# Side-chain swaps in a nanobody against HPr

The target is the phosphocarrier protein HPr from Eubacteriales: MSQIRIKLNETADVREFVKAAEKCDFDVDICYGSAMVDAKSILGIISLGLAKILTVQCHGENKDFVREISKFAVA

The starting nanobody, numbered sequentially along its chain: QVQLQESGGGLVQAGGSLRLSCAASGTTLSIYVVGWYRQAPGKERELVASILIDGSTIYADSVKGRFTISRDNAKNTVYLQMNSLKPEDTAVYYCAVAYPGYGGGRSSREYWGQGTQVTVSS

Predicted structure:
Amino acid sequence: MSQIRIKLNETADVREFVKAAEKCDFDVDICYGSAMVDAKSILGIISLGLAKILTVQCHGENKDFVREISKFAVA
Amino acid sequence: QVQLQESGGGLVQAGGSLRLSCAASGTTLSIYVVGWYRQAPGKERELVASILIDGSTIYADSVKGRFTISRDNAKNTVYLQMNSLKPEDTAVYYCAVAYPGYGGGRSSREYWGQGTQVTVSS
Repeated sequence: MSQIRIKLNETADVREFVKAAEKCDFDVDICYGSAMVDAKSILGIISLGLAKILTVQCHGENKDFVREISKFAVA
Repeated sequence: QVQLQESGGGLVQAGGSLRLSCAASGTTLSIYVVGWYRQAPGKERELVASILIDGSTIYADSVKGRFTISRDNAKNTVYLQMNSLKPEDTAVYYCAVAYPGYGGGRSSREYWGQGTQVTVSS
């Protein structure tokens, strides 16, 4: 699965993203520069910062997850 | 070794106020994002407030305007001022800190306190 770049502008976006990631039965990571957090951790994602372009790394495939987070995607 | 100690919980009547404290040892809170979570029986743990390293604050919609998070770096302590309390605020409240992993390192590290009970009677 290719890496997906997203932007989460407010805490509601973070909560929605985390709920989607929690449905995956594999690890999902979010990266910003050299920093990496568990995509299933709200506080972890907030520690990277809101309104930043983040990279989502999936360690598996879930088409529903990709569809659900596509509203946060950036080119 | 990082340890977080919550205090200030208790029983309060609806409409009342409480101030929770989260004191840290073994680290400096100013380098972390600090959050307050709560968990009512049979419910998922939810983030209710957080304070970022730059001092900006974030609140859950259910507590906006009623709760205020603040940090005193000199005391290495984070506070949660809870006003206009409602019975639905009844929960165990947890202080937590997080920071990202680096250099391909795994998992952000999260440290949690033991929790403090808040009970709001109607």

Every structure and binding outcome here is a computer prediction, with nothing measured at the bench.

## Tryptophan in place of Gly101

The change is in the binder's CDR3, where Gly101 makes a backbone-to-backbone hydrogen bond with the target's Met36. Predicted effect on the binder's hold: tighter than the starting design, so this mutant becomes the baseline.

Trp101 keeps that bond and lays its ring against the target's Asp29, Met36, Val37 and Asp38, though the binder's Ser108 loses touch with Val37. The gain probably comes from covering strand surface that glycine leaves bare.

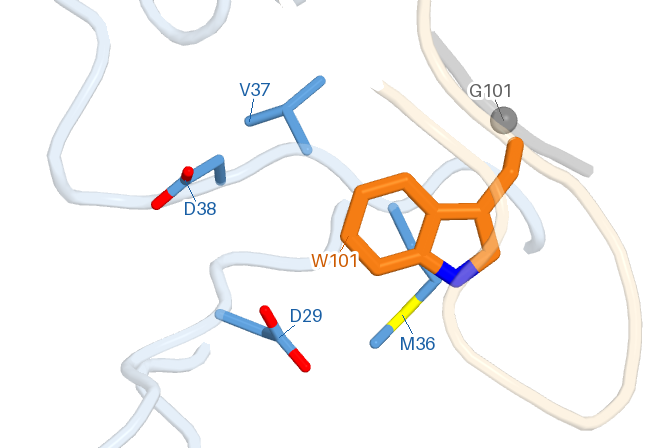
Tryptophan in place of Gly101 near target Asp29, Met36, Val37 and Asp38, with the old residue gray, the new one orange and the target blue. Here and below, any dashes link polar atoms that lie close in one sampled model; only those that persist from model to model count as bonds in the text.

## Leucine in place of Val33, valine in place of Tyr99, leucine in place of Glu110

Val33 in CDR1 rests against the target's Leu43 and Ser47. In CDR3, Tyr99 grazes target Met36 and Glu110 hydrogen-bonds to target Ser41. So here's the deal with this mutant: it is predicted to bind far worse.

It has no reliable placement on the target. Leu33 may crowd the helix, and Leu110 cannot make glutamate's hydrogen bond, but these effects can't be separated.

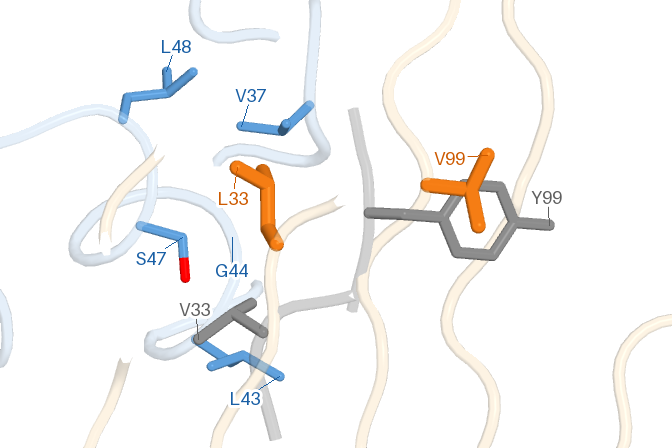
Leucine in place of Val33 and valine in place of Tyr99, with target Leu43, Gly44 and Ser47.

## Serine in place of Tyr99 and Trp101, arginine in place of Tyr102

Tyr99 only brushes the target, Trp101 covers the strand surface around target Met36, and Tyr102 leans on target Ser34 and Ala35. Predicted binding deteriorates versus the baseline.

Ser99 skims target Ser47, Ser101 keeps the backbone bond to Met36 and adds another, and Arg102 hydrogen-bonds to Ser34. Those bonds and some extra packing elsewhere apparently can't make up for the lost aromatic surface.

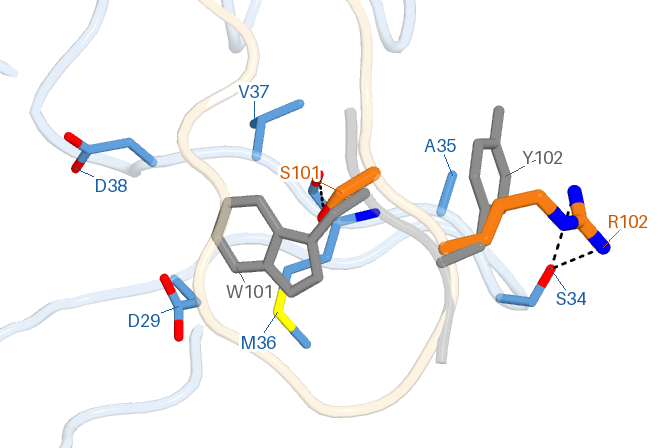
Serine in place of Trp101 and arginine in place of Tyr102, with target Asp29 and Ser34 through Asp38.

## Tyrosine in place of Leu52 and Ala98

Leu52 in CDR2 hardly reaches the target's Ile46, while Ala98 in CDR3 touches target Leu43. With both tyrosines in place, predicted binding rises, giving a new baseline.

Tyr52 hydrogen-bonds to the backbone of Ile46 and rests on target Ser47 and Gly49. Tyr98 spans target Val37, Leu43 and Gly44 and hydrogen-bonds to the backbone of Asp38. Around Leu43, the binder's Ala96 gains contact, while Val33 loses it and framework Tyr37 gives up a hydrogen bond. Each new tyrosine seems to fill space and anchor its hydroxyl, though neither is tested alone here.

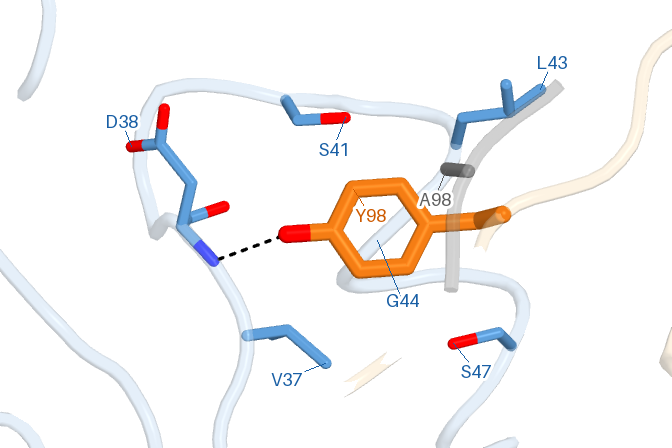
Tyrosine in place of Ala98, with target Val37, Asp38, Leu43 and Gly44.

## Glycine in place of Arg106

Arg106 in CDR3 forms salt bridges with the target's Asp27, Asp29 and Asp38. Predicted binding verdict with glycine there: greatly worsened.

The mutant finds no dependable binding position. This lone swap removes both the reach and the positive charge that suit an aspartate cluster, so Arg106 looks like an anchor.

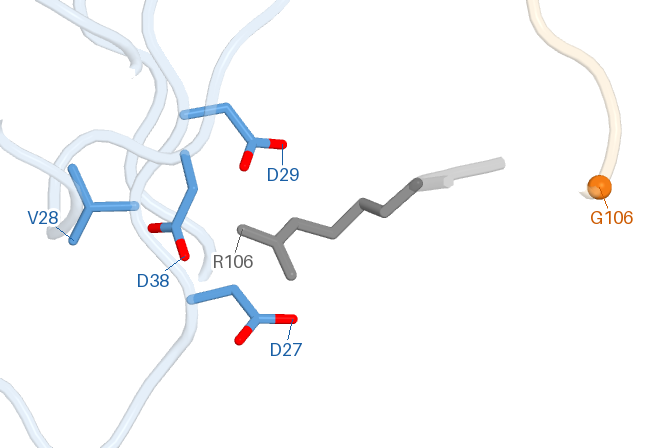
Glycine in place of Arg106, overlaid on the baseline's pose, with target Asp27, Asp29 and Asp38.

## Histidine in place of Tyr102, isoleucine in place of Arg106, asparagine in place of Ser108

This change covers Tyr102 over target Ser34 and Ala35, Arg106 at the aspartates, and Ser108 at the edge of target Asp38. Expected effect on the binder's hold: much looser.

Again the complex is too uncertain to read contacts from. Isoleucine restores bulk at 106 without charge, so the missing salt bridges could be explanation enough, although the other swaps may contribute.

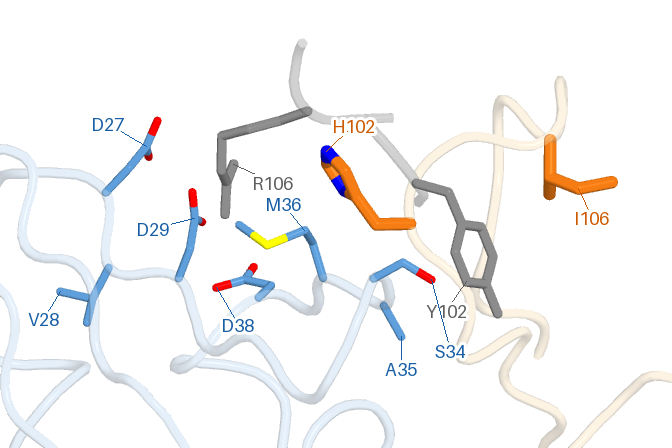
Isoleucine in place of Arg106 and histidine in place of Tyr102, overlaid on the baseline's pose, with target Asp27, Asp29, Ser34, Ala35 and Asp38.

## Alanine in place of Val33, histidine in place of Ser50, serine in place of Ile53

Val33 touches the target's Ser47. In CDR2, Ser50 just brushes target Ile46, and Ile53 has no lasting contact. Here's the deal with this trio: it is predicted to bind better and takes over as the baseline.

Ala33 still meets Ser47, His50 lies against both Ile46 and Ser47, and Ser53 stays off the target. A salt bridge from binder Glu44 to target Lys19 disappears. Plausibly the histidine fills a gap beside the helix and the smaller alanine makes room, but the credit belongs to the set.

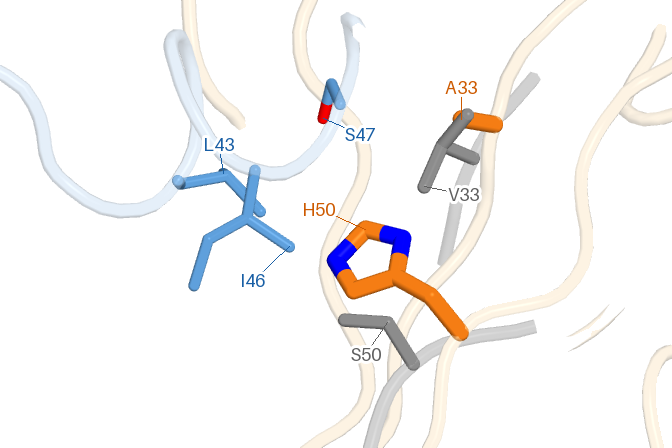
Histidine in place of Ser50 and alanine in place of Val33, with target Leu43, Ile46 and Ser47.

## Histidine in place of Tyr52

Tyr52 bonds to the backbone of target Ile46 and covers Ser47 and Gly49. Modelled binding slips below the baseline.

His52 bonds to the backbone of Ser47 instead, and the packing is gone. The shorter ring probably can't cover the end of the helix as tyrosine does.

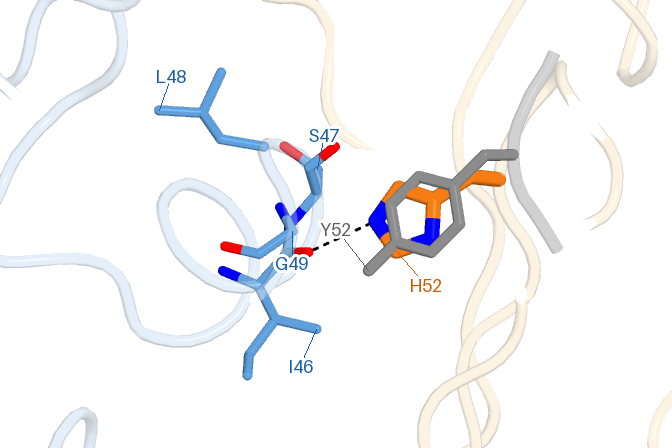
Histidine in place of Tyr52, with target Ile46 through Gly49.

## Glutamine in place of Ala33, methionine in place of Tyr102

Ala33 sits against target Ser47, and Tyr102 against target Ser34 and Ala35. With these swaps in place, predicted binding falls sharply.

Gln33 adds a hydrogen bond to the backbone of Ser47, but Met102 makes no stable contact. The binder's His50 also lets go of Ser47, and Trp101 of target Asp38. Crowding at 33, the missing ring at 102, or both could be responsible.

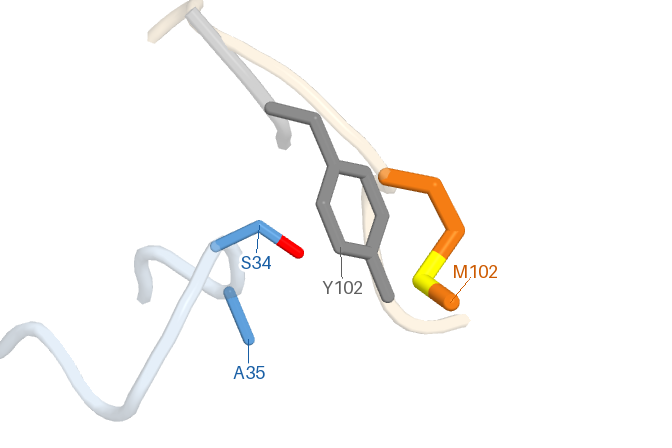
Methionine in place of Tyr102, with target Ser34 and Ala35.

## Arginine in place of Ser108

In this baseline, Ser108 rests against the target's Asp38. Predicted binding verdict with arginine: worsened.

Arg108 keeps the contact and adds a salt bridge to Asp38, and binder Glu44 pairs with target Lys19 again, so the contacts don't explain the drop. Perhaps another positive charge is unwelcome where Arg106 already serves Asp38.

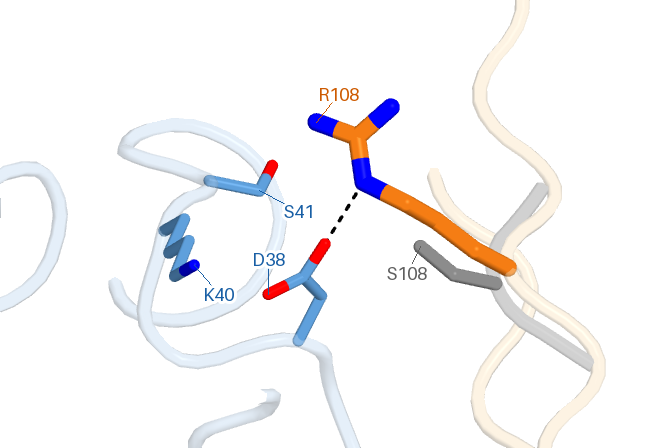
Arginine in place of Ser108, with target Asp38, Lys40 and Ser41.

## Histidine in place of Ala33, asparagine in place of His50

The change involves two residues facing the target's helix, Ala33 at Ser47 and His50 at Ile46 and Ser47. Computed effect on the binder's hold: looser.

His33 bonds to the backbone of Ser47, while Asn50 reaches only Ile46. The salt bridge to target Lys19 returns, but binder Asp61 ends up near the like-charged target Glu10. The ring appears more useful at 50 than at 33.

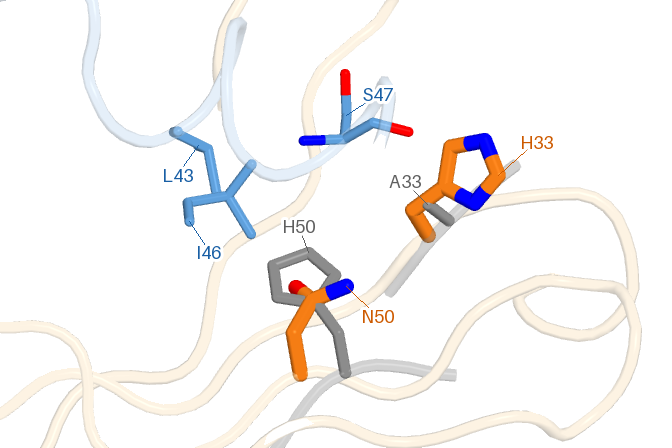
Asparagine in place of His50 and histidine in place of Ala33, with target Leu43, Ile46 and Ser47.

## Leucine in place of Val97, serine in place of Tyr99, lysine in place of Arg109

Of these CDR3 residues, Val97 grazes target Leu43, and the others make no lasting contact. So here's the deal: this mutant is predicted to bind about the same, and the baseline stays.

Leu97 also just grazes Leu43, while Ser99 and Lys109 remain clear of the target. These side chains likely contribute little to the interface.

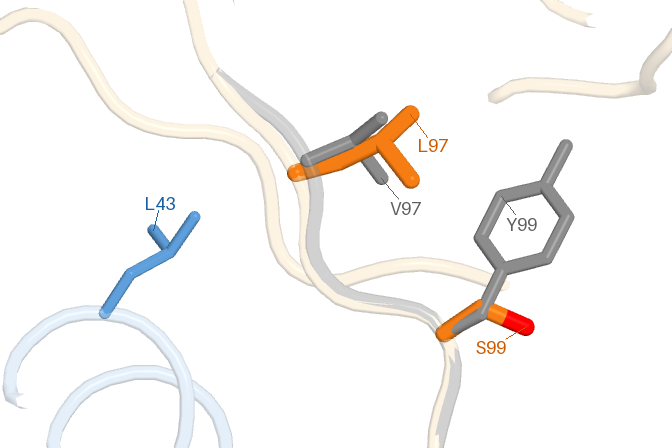
Leucine in place of Val97 and serine in place of Tyr99, with target Leu43.

## Leucine in place of Ile58 and Val97

Ile58 in CDR2 nestles against the target's Leu50, and Val97 lightly touches target Leu43. Predicted binding holds steady versus the baseline, which is kept.

Both leucines reproduce the old contacts, suggesting that either branched hydrophobic shape will do at 58.

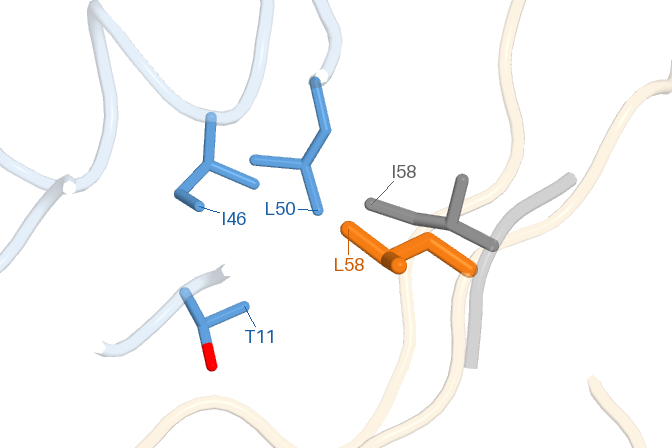
Leucine in place of Ile58, with target Thr11, Ile46 and Leu50.

## Proline in place of Ala96, isoleucine in place of Val97, aspartate in place of Ser108

Ala96 sits against target Leu43, Val97 skims it, and Ser108 meets target Asp38. With all three swaps in place, expected binding falls a long way.

Pro96 and Ile97 keep the old contacts, but Asp108 leaves the target. The binder's Arg106 loses its packing against target Asp29, and His50 loses target Ser47. Repulsion between Asp108 and the target's aspartates is one suspect, and proline distorting the base of CDR3 is another.

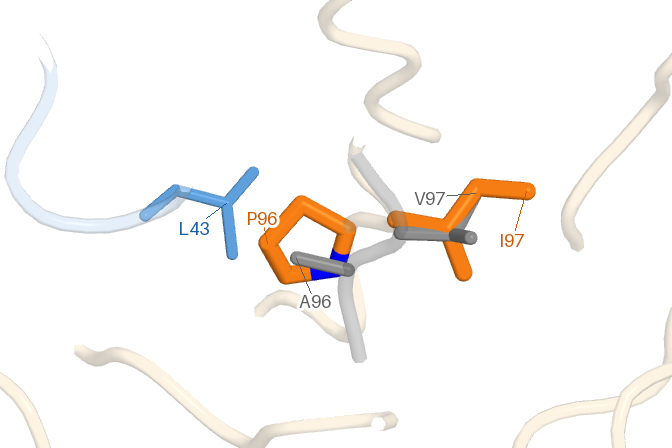
Proline in place of Ala96 and isoleucine in place of Val97, with target Leu43.

## Leucine in place of Ile58, serine in place of Tyr99

Ile58 contacts target Leu50, while Tyr99 has no consistent partner. Predicted binding verdict: steady, with no change of baseline.

Leu58 keeps the hydrophobic contact and Ser99 touches nothing consistently, so the ring at 99 again looks dispensable.

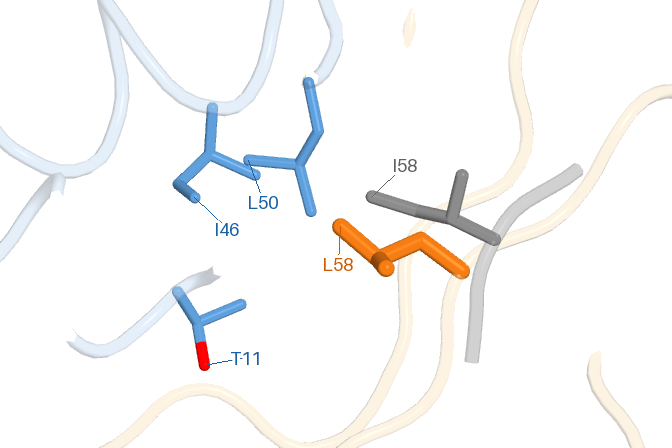
Leucine in place of Ile58, with target Thr11, Ile46 and Leu50.

## Aspartate in place of His50, leucine in place of Tyr102, alanine in place of Ser108

This change reaches His50 at target Ile46 and Ser47, Tyr102 at target Ser34 and Ala35, and Ser108 at target Asp38. Predicted effect on the binder's hold: far looser.

No trustworthy arrangement of the complex emerges. A charge beside hydrophobic Ile46 is probably costly, as may be losing the ring at 102, but no single swap can be blamed.

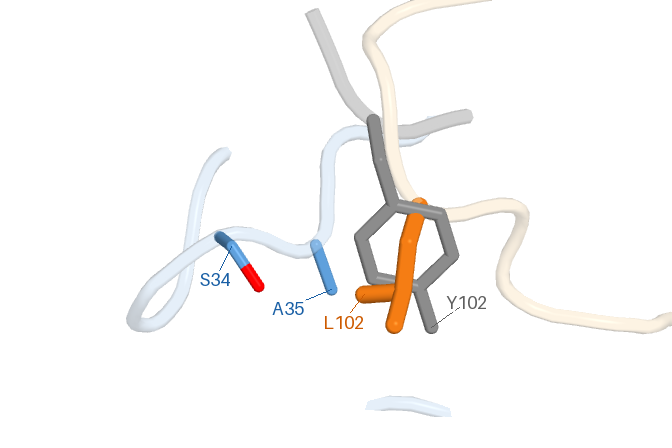
Leucine in place of Tyr102, with target Ser34 and Ala35.

## Leucine in place of Val97, lysine in place of Arg109

Val97 makes glancing contact with target Leu43, and Arg109 stays off the target. The deal with this pair: predicted binding is about the same, and the baseline stands.

Leu97 and Lys109 behave like the residues they replace, as you might expect from conservative swaps at the fringe.

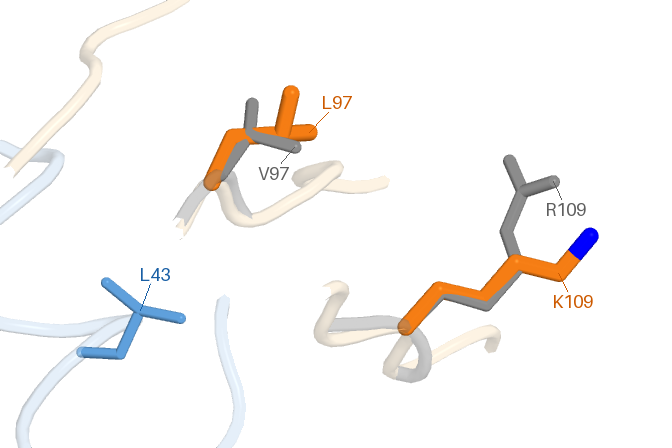
Leucine in place of Val97 and lysine in place of Arg109, with target Leu43.

## What this target wants

The best design carries Ala33, His50, Tyr52, Ser53, Tyr98 and Trp101, and is predicted to bind far better than the start, with a confidently modelled interface.

Its sequence: QVQLQESGGGLVQAGGSLRLSCAASGTTLSIYAVGWYRQAPGKERELVAHIYSDGSTIYADSVKGRFTISRDNAKNTVYLQMNSLKPEDTAVYYCAVYYPWYGGGRSSREYWGQGTQVTVSS

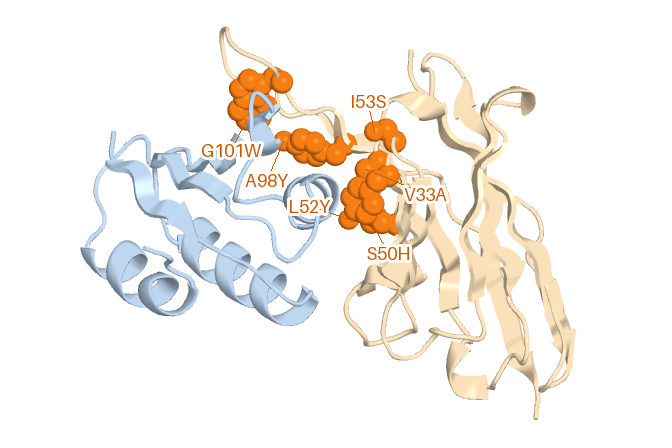
The final complex, with the target pale blue, the binder pale orange and the side chains that differ from the start as orange spheres.

On the target's strand side, the predictions favor arginine at binder position 106 facing Asp27, Asp29 and Asp38, and tryptophan at 101 lying over the surface around Met36. Single swaps support both. Tyrosine at 102 also looks worth keeping, though it is only ever replaced alongside other residues.

Along the target's helix, they favor rings: tyrosine at 98 bridging Val37 and Leu43, histidine at 50 against Ile46 and Ser47, and tyrosine at 52, where histidine falls short. The binder's Tyr37, Ala96, Glu110 and Trp112 also surround Leu43, with Glu110 bonding to target Ser41. Position 58 takes isoleucine or leucine, and 97, 99 and 109 allow some variation.

The predictions argue against removing Arg106 or putting arginine at 108. Less firmly, since the swaps come in groups, they disfavor bulk at 33, proline at 96 and aspartate at 50 or 108. Don't count on an extra hydrogen bond or salt bridge by itself, because several mutants gain one and are still predicted to bind worse.